Side-chain swaps in a minibinder against a Peronosporaceae SCP domain-containing protein

Target, the SCP domain-containing protein: MLNAINAERLARGLPRLCRSRKLQAAAQMHSNDMARRNYMGHTGSDGSTIESRIDDVGYYWIDVAENVAAGQASVRSVMASWMSSRYHRANILSRNYRMFGCGYAYRASTKYGHYWTQDFAAGGGEVCS

Starting binder, 68 residues: DEEDEAIRAEIAALIAQLQAAIDRGDEAASDRVAAALNEVLERNPGFKKEFKELRRDGRLRVRTEPTR

Folding the sequences together gives this model.
Amino acid sequence: MLNAINAERLARGLPRLCRSRKLQAAAQMHSNDMARRNYMGHTGSDGSTIESRIDDVGYYWIDVAENVAAGQASVRSVMASWMSSRYHRANILSRNYRMFGCGYAYRASTKYGHYWTQDFAAGGGEVCS
Amino acid sequence: DEEDEAIRAEIAALIAQLQAAIDRGDEAASDRVAAALNEVLERNPGFKKEFKELRRDGRLRVRTEPTR
Repeated sequence: MLNAINAERLARGLPRLCRSRKLQAAAQMHSNDMARRNYMGHTGSDGSTIESRIDDVGYYWIDVAENVAAGQASVRSVMASWMSSRYHRANILSRNYRMFGCGYAYRASTKYGHYWTQDFAAGGGEVCS
Repeated sequence: DEEDEAIRAEIAALIAQLQAAIDRGDEAASDRVAAALNEVLERNPGFKKEFKELRRDGRLRVRTEPTR
């Protein structure tokens, strides 16, 4: 996922994003929740928001964004979908974020099977390497 | 009191500096300021609530849209 995002950004002369372990944990927990509870959306089954999920992993964010998707079976497919959507593409290509984390979950018995989360942030708590 | 006001002012200044570094694309500065912000908040855990309020008074953007 990160390599695909950075390929799109570098093609447009944008700085690379770096991986955040904290954002990865938040994004993965949200993908797991969507698969476990059979839904797609930004609000968690516990009422959590992107803000509260990133707060809960200890990332001191000043700006955040999230893309979610369901049904796409590959990184290539979900990236193509997000890049064709104006607001999702704007999150991927934004200059407002320095760090990134992604989540993926699969559960065959659910409506969509595949559940994807991208979390973007600027803030404290981790340093790009 | 006076020490608390100094810590609050430091956090607010670091938030502003981080946003400015991001806006101008200065990766080295943004990394340095992010580390400083983390250190201040880890050193002063009682200010985590204050940090959340200070970032709200600054530039707060949440951009979300699901897709299928």

The site centres on the target's strand residues Tyr60 and Ile62, which the binder's three helices cover. Target Asp55 and Arg98 offer charges nearby, while the binder's tail runs along target Val64 and Glu66 toward His88. All structures and binding outcomes here are computed, not measured.

Swapped residues are always the binder's. Each mutant is compared with the reference, meaning the best design so far.

1. Ala35 to Arg and Leu60 to Arg vs. the starting reference: predicted stronger. In helix 2, Arg35 rests against target Val127, which alanine hardly reached. Loop residue 60 goes from no stable contact to grazing target Asp63 and Val64. Binder Ala34 also gains a backbone hydrogen bond with target Gly125, and binder Glu27 a salt bridge with target Arg98. Helix 2 may be better seated, though neither swap can be credited alone. This becomes the reference.

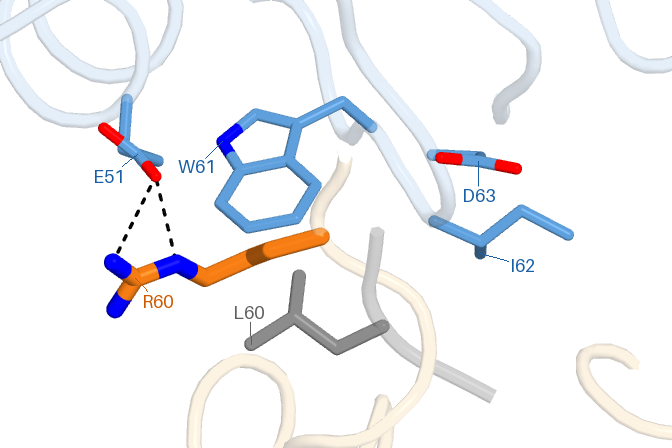
Leu60 to Arg near target Glu51, Trp61, Ile62 and Asp63, with the old side chain gray, the new one orange and target residues blue. These views use one predicted model apiece and draw its polar contacts as dashes; the text goes by what most predictions agree on, which may be fewer bonds.

2. With Glu42 to Arg, Asp57 to Gly, Arg63 to Gly and Thr64 to Ala in place, the binder is predicted to underperform the reference badly. Position 42 loses its hydrogen bond and packing with target Tyr60, a plausible cost. Position 57 stays out of contact and 63 stays marginal. Ala64 picks up target His42, Tyr87 and His88, but helix 2 loses contacts with target Gly124, Gly125 and Val127.

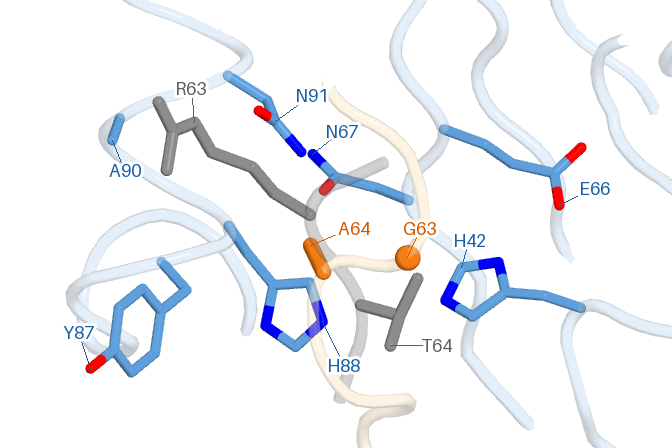
Thr64 to Ala and Arg63 to Gly near target His42, Glu66, Tyr87 and His88.

3. After Asn38 to Gly, the predicted affinity is higher. Asn38, in helix 2, lay against target Tyr60 and Gly125, whereas glycine only brushes that patch. The contacts don't explain the gain, although removing a side chain might relieve crowding. Gly38 joins the reference.

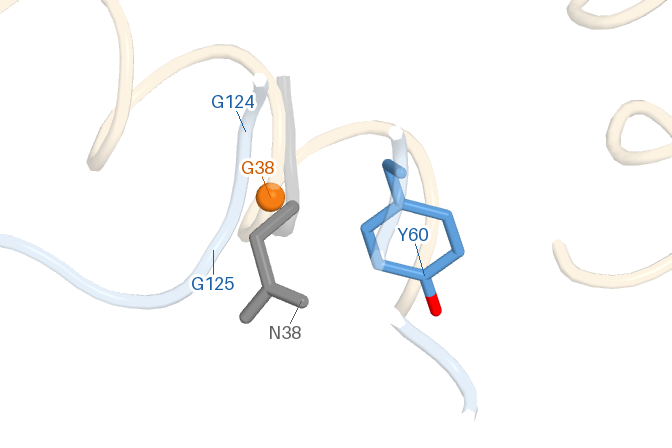
Asn38 to Gly beside target Tyr60, Gly124 and Gly125.

4. If I had to sum up Ser30 to Met in a word, going by the prediction, it'd be neutral. Methionine reaches from helix 2 onto target Arg98, which serine only skimmed, but binder Lys52 loses its salt bridge with target Asp55. The changes may cancel, and Ser30 stays.

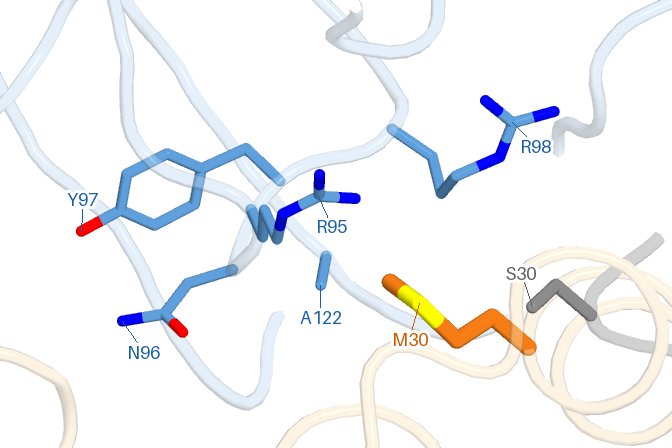
Ser30 to Met near target Asn96, Tyr97 and Arg98.

5. For predicted binding, Ile15 to Gly, Arg63 to Glu, Thr64 to Ala and Pro66 to Leu together are very harmful. Glycine gives up hydrophobic packing on target Ile62 and may loosen helix 1. In the tail strand, position 63 loses its backbone pairing with target Glu66 and Val68, and Ala64 loses threonine's packing on target Met40 and Val68. Leu66 now pairs with that Val68, suggesting the strand has slipped.

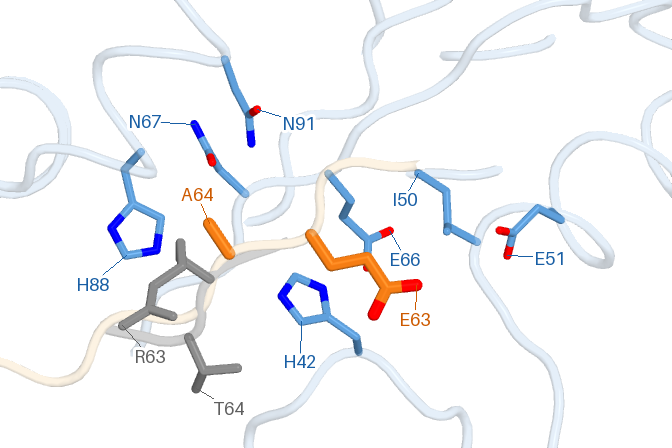
Arg63 to Glu and Thr64 to Ala near target His42, Glu66 and His88, with the old binder overlaid on the new pose.

6. Asp31 to Asn and Lys52 to Val vs. the reference: predicted weaker. Asn31 keeps target Val127 and hydrogen-bonds to the backbone of target Cys128, but loses the salt bridge with target Arg98. Val52, in helix 3, leaves target Asp55 altogether. Both swaps remove a complementary charge, which probably accounts for the drop.

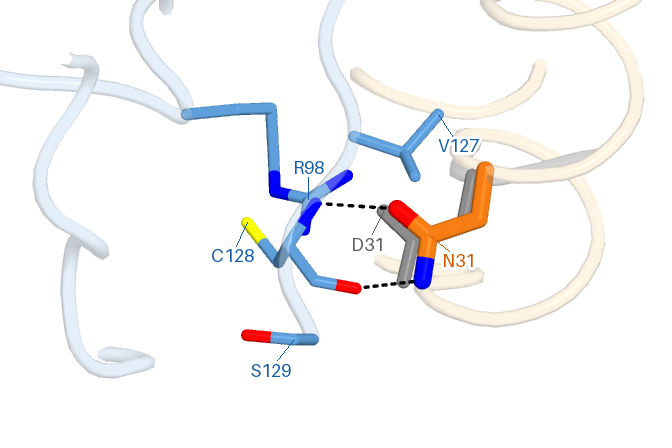
Asp31 to Asn near target Arg98, Val127 and Cys128.

7. With Ile22 to Trp, Gly38 to Tyr, Arg60 to Asn and Thr64 to Ala in place, the modelled binder falls far below the reference. Trp22 expands from a contact with target Asn96 to the whole stretch from Arg95 to Arg98. Tyr38 restores bulk against target Tyr60 and Gly125, where glycine beat asparagine. Asn60 loses the salt bridge to target Glu51 that Arg60 makes in the current reference, and Ala64 again leaves target Met40 and Val68. I suspect crowding at 38 and the lost charge, but neither is isolated.

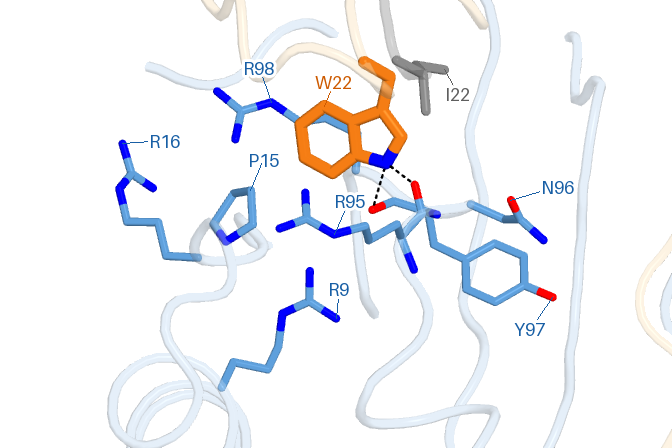
Ile22 to Trp beside target Arg95, Asn96, Tyr97 and Arg98.

8. After Leu18 to Gln and Leu41 to Phe, the expected affinity is much lower. Gln18 hydrogen-bonds to the backbone of target Gly123 but lets go of target Ile62, a nonpolar surface that likely suits leucine better. Phe41 sits on target Tyr60 as leucine did, though its bulk could disturb the helix bundle. The binder's Glu27 salt bridge to target Arg98 also disappears.

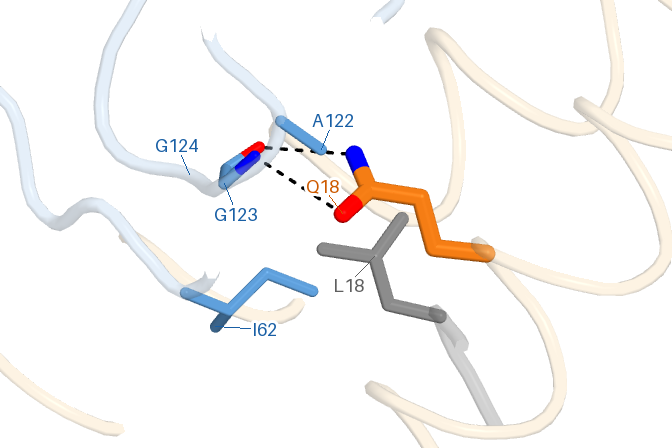
Leu18 to Gln near target Ile62 and Gly123.

9. My verdict on Ala34 to Pro, Arg59 to Asn, Arg60 to Ser and Thr67 to Ser, as modelled: much worse. Pro34 loses the backbone hydrogen bond with target Gly125, and proline tends to bend a helix. Ser60 trades the salt bridge with target Glu51 for contact with target Ile62. Positions 59 and 67 are peripheral before and after, so I suspect the other two swaps.

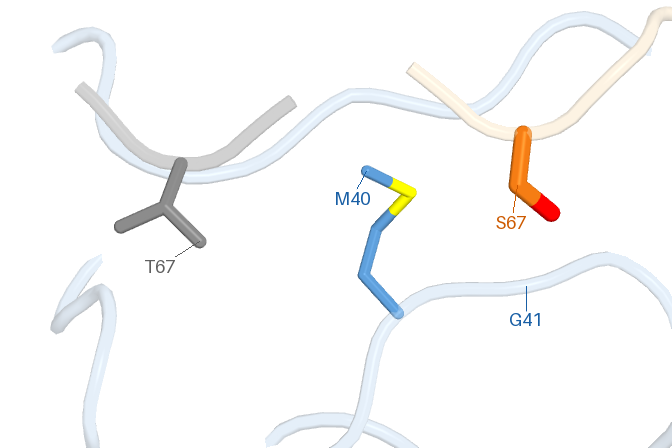
Thr67 to Ser near target Met40 and Gly41, with the old binder overlaid on the new pose.

10. For predicted binding, Glu42 to Asp is inconsequential. The shorter acid keeps both the hydrogen bond and the packing with target Tyr60, so either length seems to serve. The reference is unchanged.

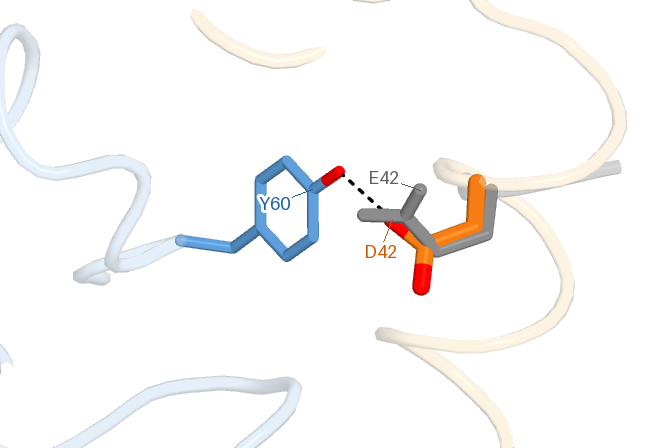
Glu42 to Asp beside target Tyr60.

11. Glu27 to Trp, Arg35 to Leu, Glu42 to Asp and Pro66 to Arg vs. the reference: predicted stronger. Trp27 gives up a salt bridge with target Arg98 but packs against both it and target Pro15, a good setting for a broad aromatic ring. Leu35 is a nonpolar match for target Val127, and Asp42 still holds target Tyr60. Where proline made little contact, Arg66 hydrogen-bonds to the backbone of target Met40 and, through its own backbone, to target His88. Asp42 was neutral alone, so the gain probably lies among the others. All four enter the reference.

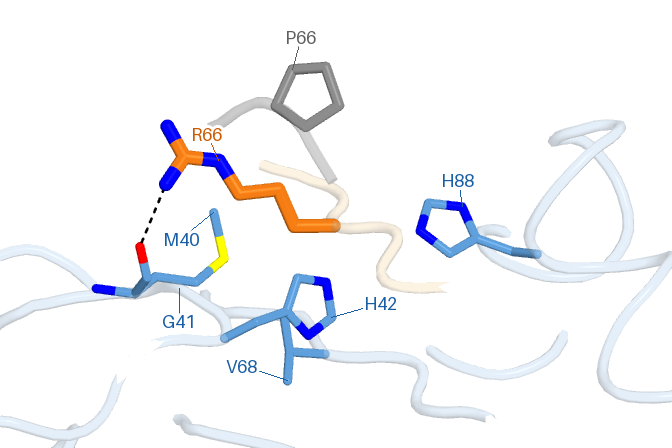
Pro66 to Arg near target Met40, His42 and His88, with the old binder overlaid on the new pose.

12. With Arg66 to Leu in place, the binder is predicted to match the reference. Leucine leaves target Met40 to pack on Ser81, Trp82 and His88, pairing its backbone with target Val68 and Ala70. Arginine's particular contacts therefore look replaceable, though Arg66 is retained.

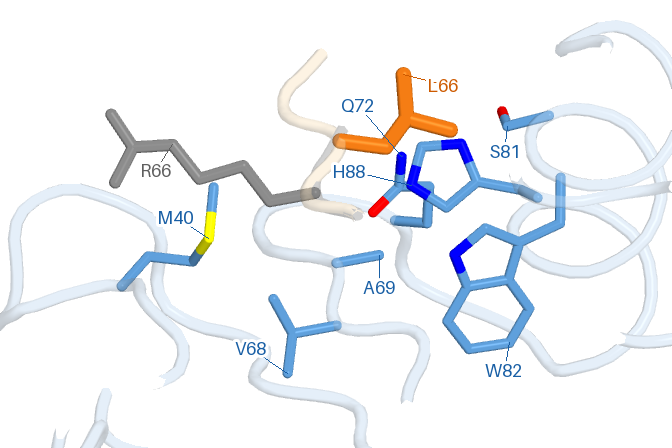
Arg66 to Leu near target Met40, Ser81, Trp82 and His88.

13. After Lys48 to Arg, Phe51 to Glu, Glu65 to Phe and Arg66 to Leu, the computed affinity is far lower. Arg48 keeps target Tyr60 and adds a hydrogen bond to it. Glu51, however, puts a charge where helix 3 covered target Tyr60 and Ile62 with a ring, and that packing goes. Phe65 abandons the backbone bonds around target Glu66 and His88 for target Met40 and Gly41. Leu66 sits much as it did when tolerated alone, which points toward 51 or 65.

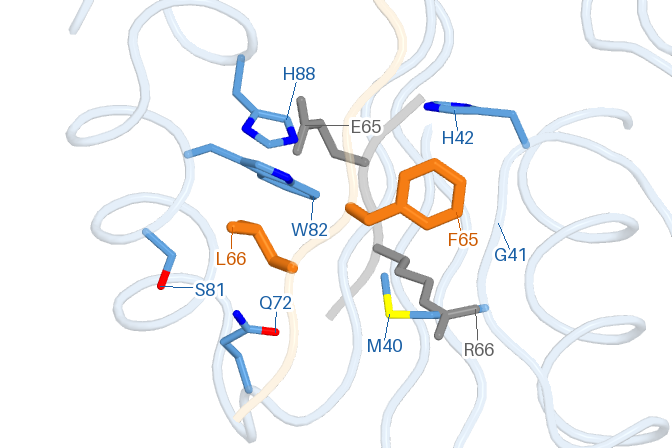
Glu65 to Phe and Arg66 to Leu near target Met40, Gly41, Trp82 and His88, with the old binder overlaid on the new pose.

14. Summing up Asp31 to Met, Phe51 to Arg, Arg61 to Ser and Glu65 to Thr, the prediction is much worse. The complex is too uncertain to read new contacts from. The swaps remove the acid facing target Arg98 and the ring on target Tyr60 and Ile62, and alter both the loop and the strand near target His88. Any of these could contribute.

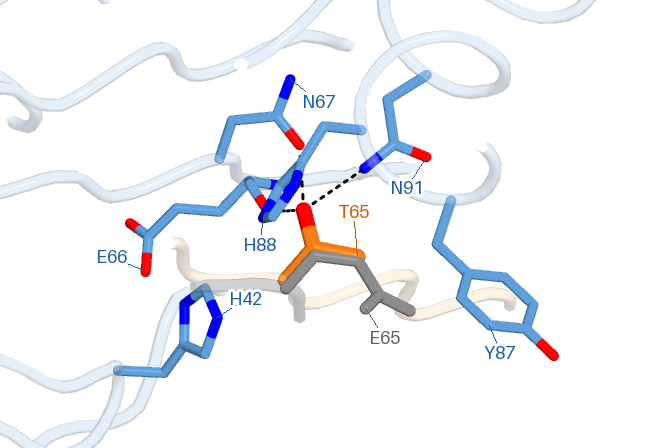
Glu65 to Thr near target His42, Glu66, Tyr87 and His88.

15. For predicted binding, Glu65 to Lys makes no real difference. Lysine keeps the backbone hydrogen bonds to target His42 and His88, though the pairing with target Glu66 and Val68 and the packing on Tyr87 and His88 drop out. Charge seems to matter little here. Glu65 stays.

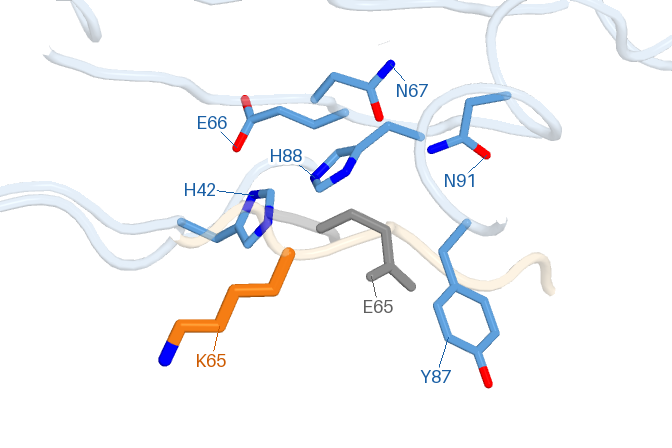
Glu65 to Lys near target His42, Glu66, Tyr87 and His88.

16. Phe51 to Leu and Arg61 to Met vs. the reference: predicted far weaker. Leucine still touches target Tyr60 but misses Ile62, and binder Lys48 and Lys52 lose their packing on target Tyr60 and Asp55. Met61, in place of a loosely engaged loop arginine, settles on target Ile50, Glu51 and Val64. Being hydrophobic may not be enough at 51, though the loop swap could share the blame.

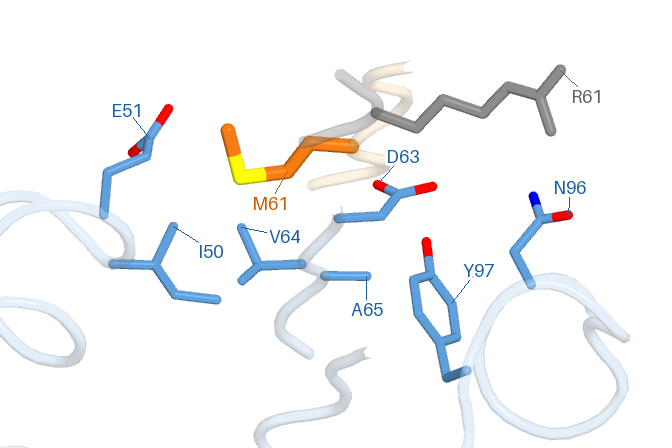
Arg61 to Met near target Ile50, Glu51 and Val64.

17. With Phe51 to Leu, Arg61 to Leu, Arg63 to His and Arg66 to Lys in place, the binder is expected to trail the reference by a wide margin. Leu51 again misses target Ile62, and Leu61 makes only glancing contact. His63 loses the backbone bonds to target Glu66 and Asn91, while Lys66 moves from target Met40 and His88 to Tyr112. Both helix 3 and the tail appear less well anchored.

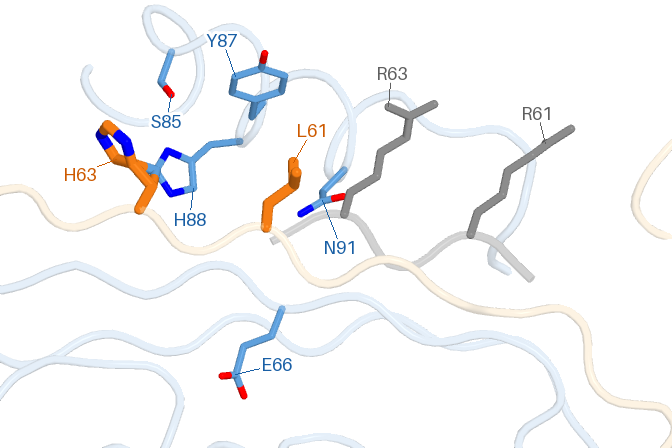
Arg63 to His and Arg61 to Leu near target Glu66, His88 and Asn91, with the old binder overlaid on the new pose.

The best design overall is mutant 11, which carries Trp27, Leu35, Gly38, Asp42, Arg60 and Arg66. It is predicted to bind far better than the start, with a confidently modelled interface.

Its sequence: DEEDEAIRAEIAALIAQLQAAIDRGDWAASDRVALALGEVLDRNPGFKKEFKELRRDGRRRVRTERTR

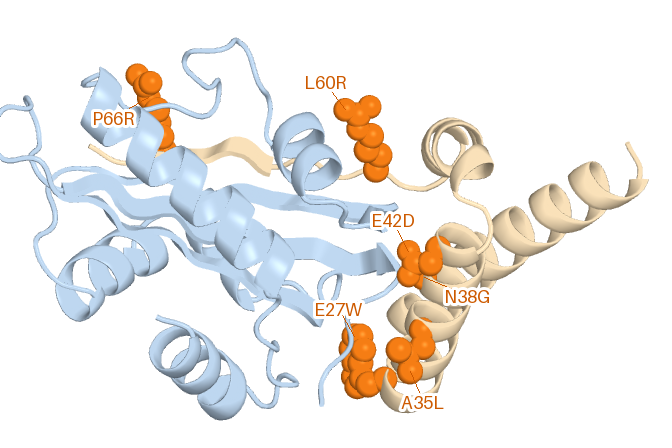
The whole final complex, with the target pale blue, the binder pale orange and side chains that differ from the start as orange spheres.

So what does this target want? The predictions favor hydrophobic cover over its Tyr60 and Ile62, supplied by binder Ile15, Leu18, Leu41 and Phe51. Every mutant replacing one of these fares far worse, though always alongside other swaps. Along binder helix 2, they favor glycine at 38, the only improvement isolated by a single swap, and accept either acid at 42. The best combination also has Trp27 on target Pro15 and Arg98, and Leu35 on target Val127.

Around that core, the predictions favor complementary charges: binder Asp31 facing target Arg98, Lys52 and Arg55 facing target Asp55, and Arg60 facing target Glu51. The tail binds largely through its backbone, tolerating Glu or Lys at 65 and Arg or Leu at 66, while every mutant altering Arg63 or Thr64 does poorly. With the caveat that these come from combined swaps, I would avoid polar residues over target Ile62, bulk at binder position 38, proline at 34 and stripping away the paired charges.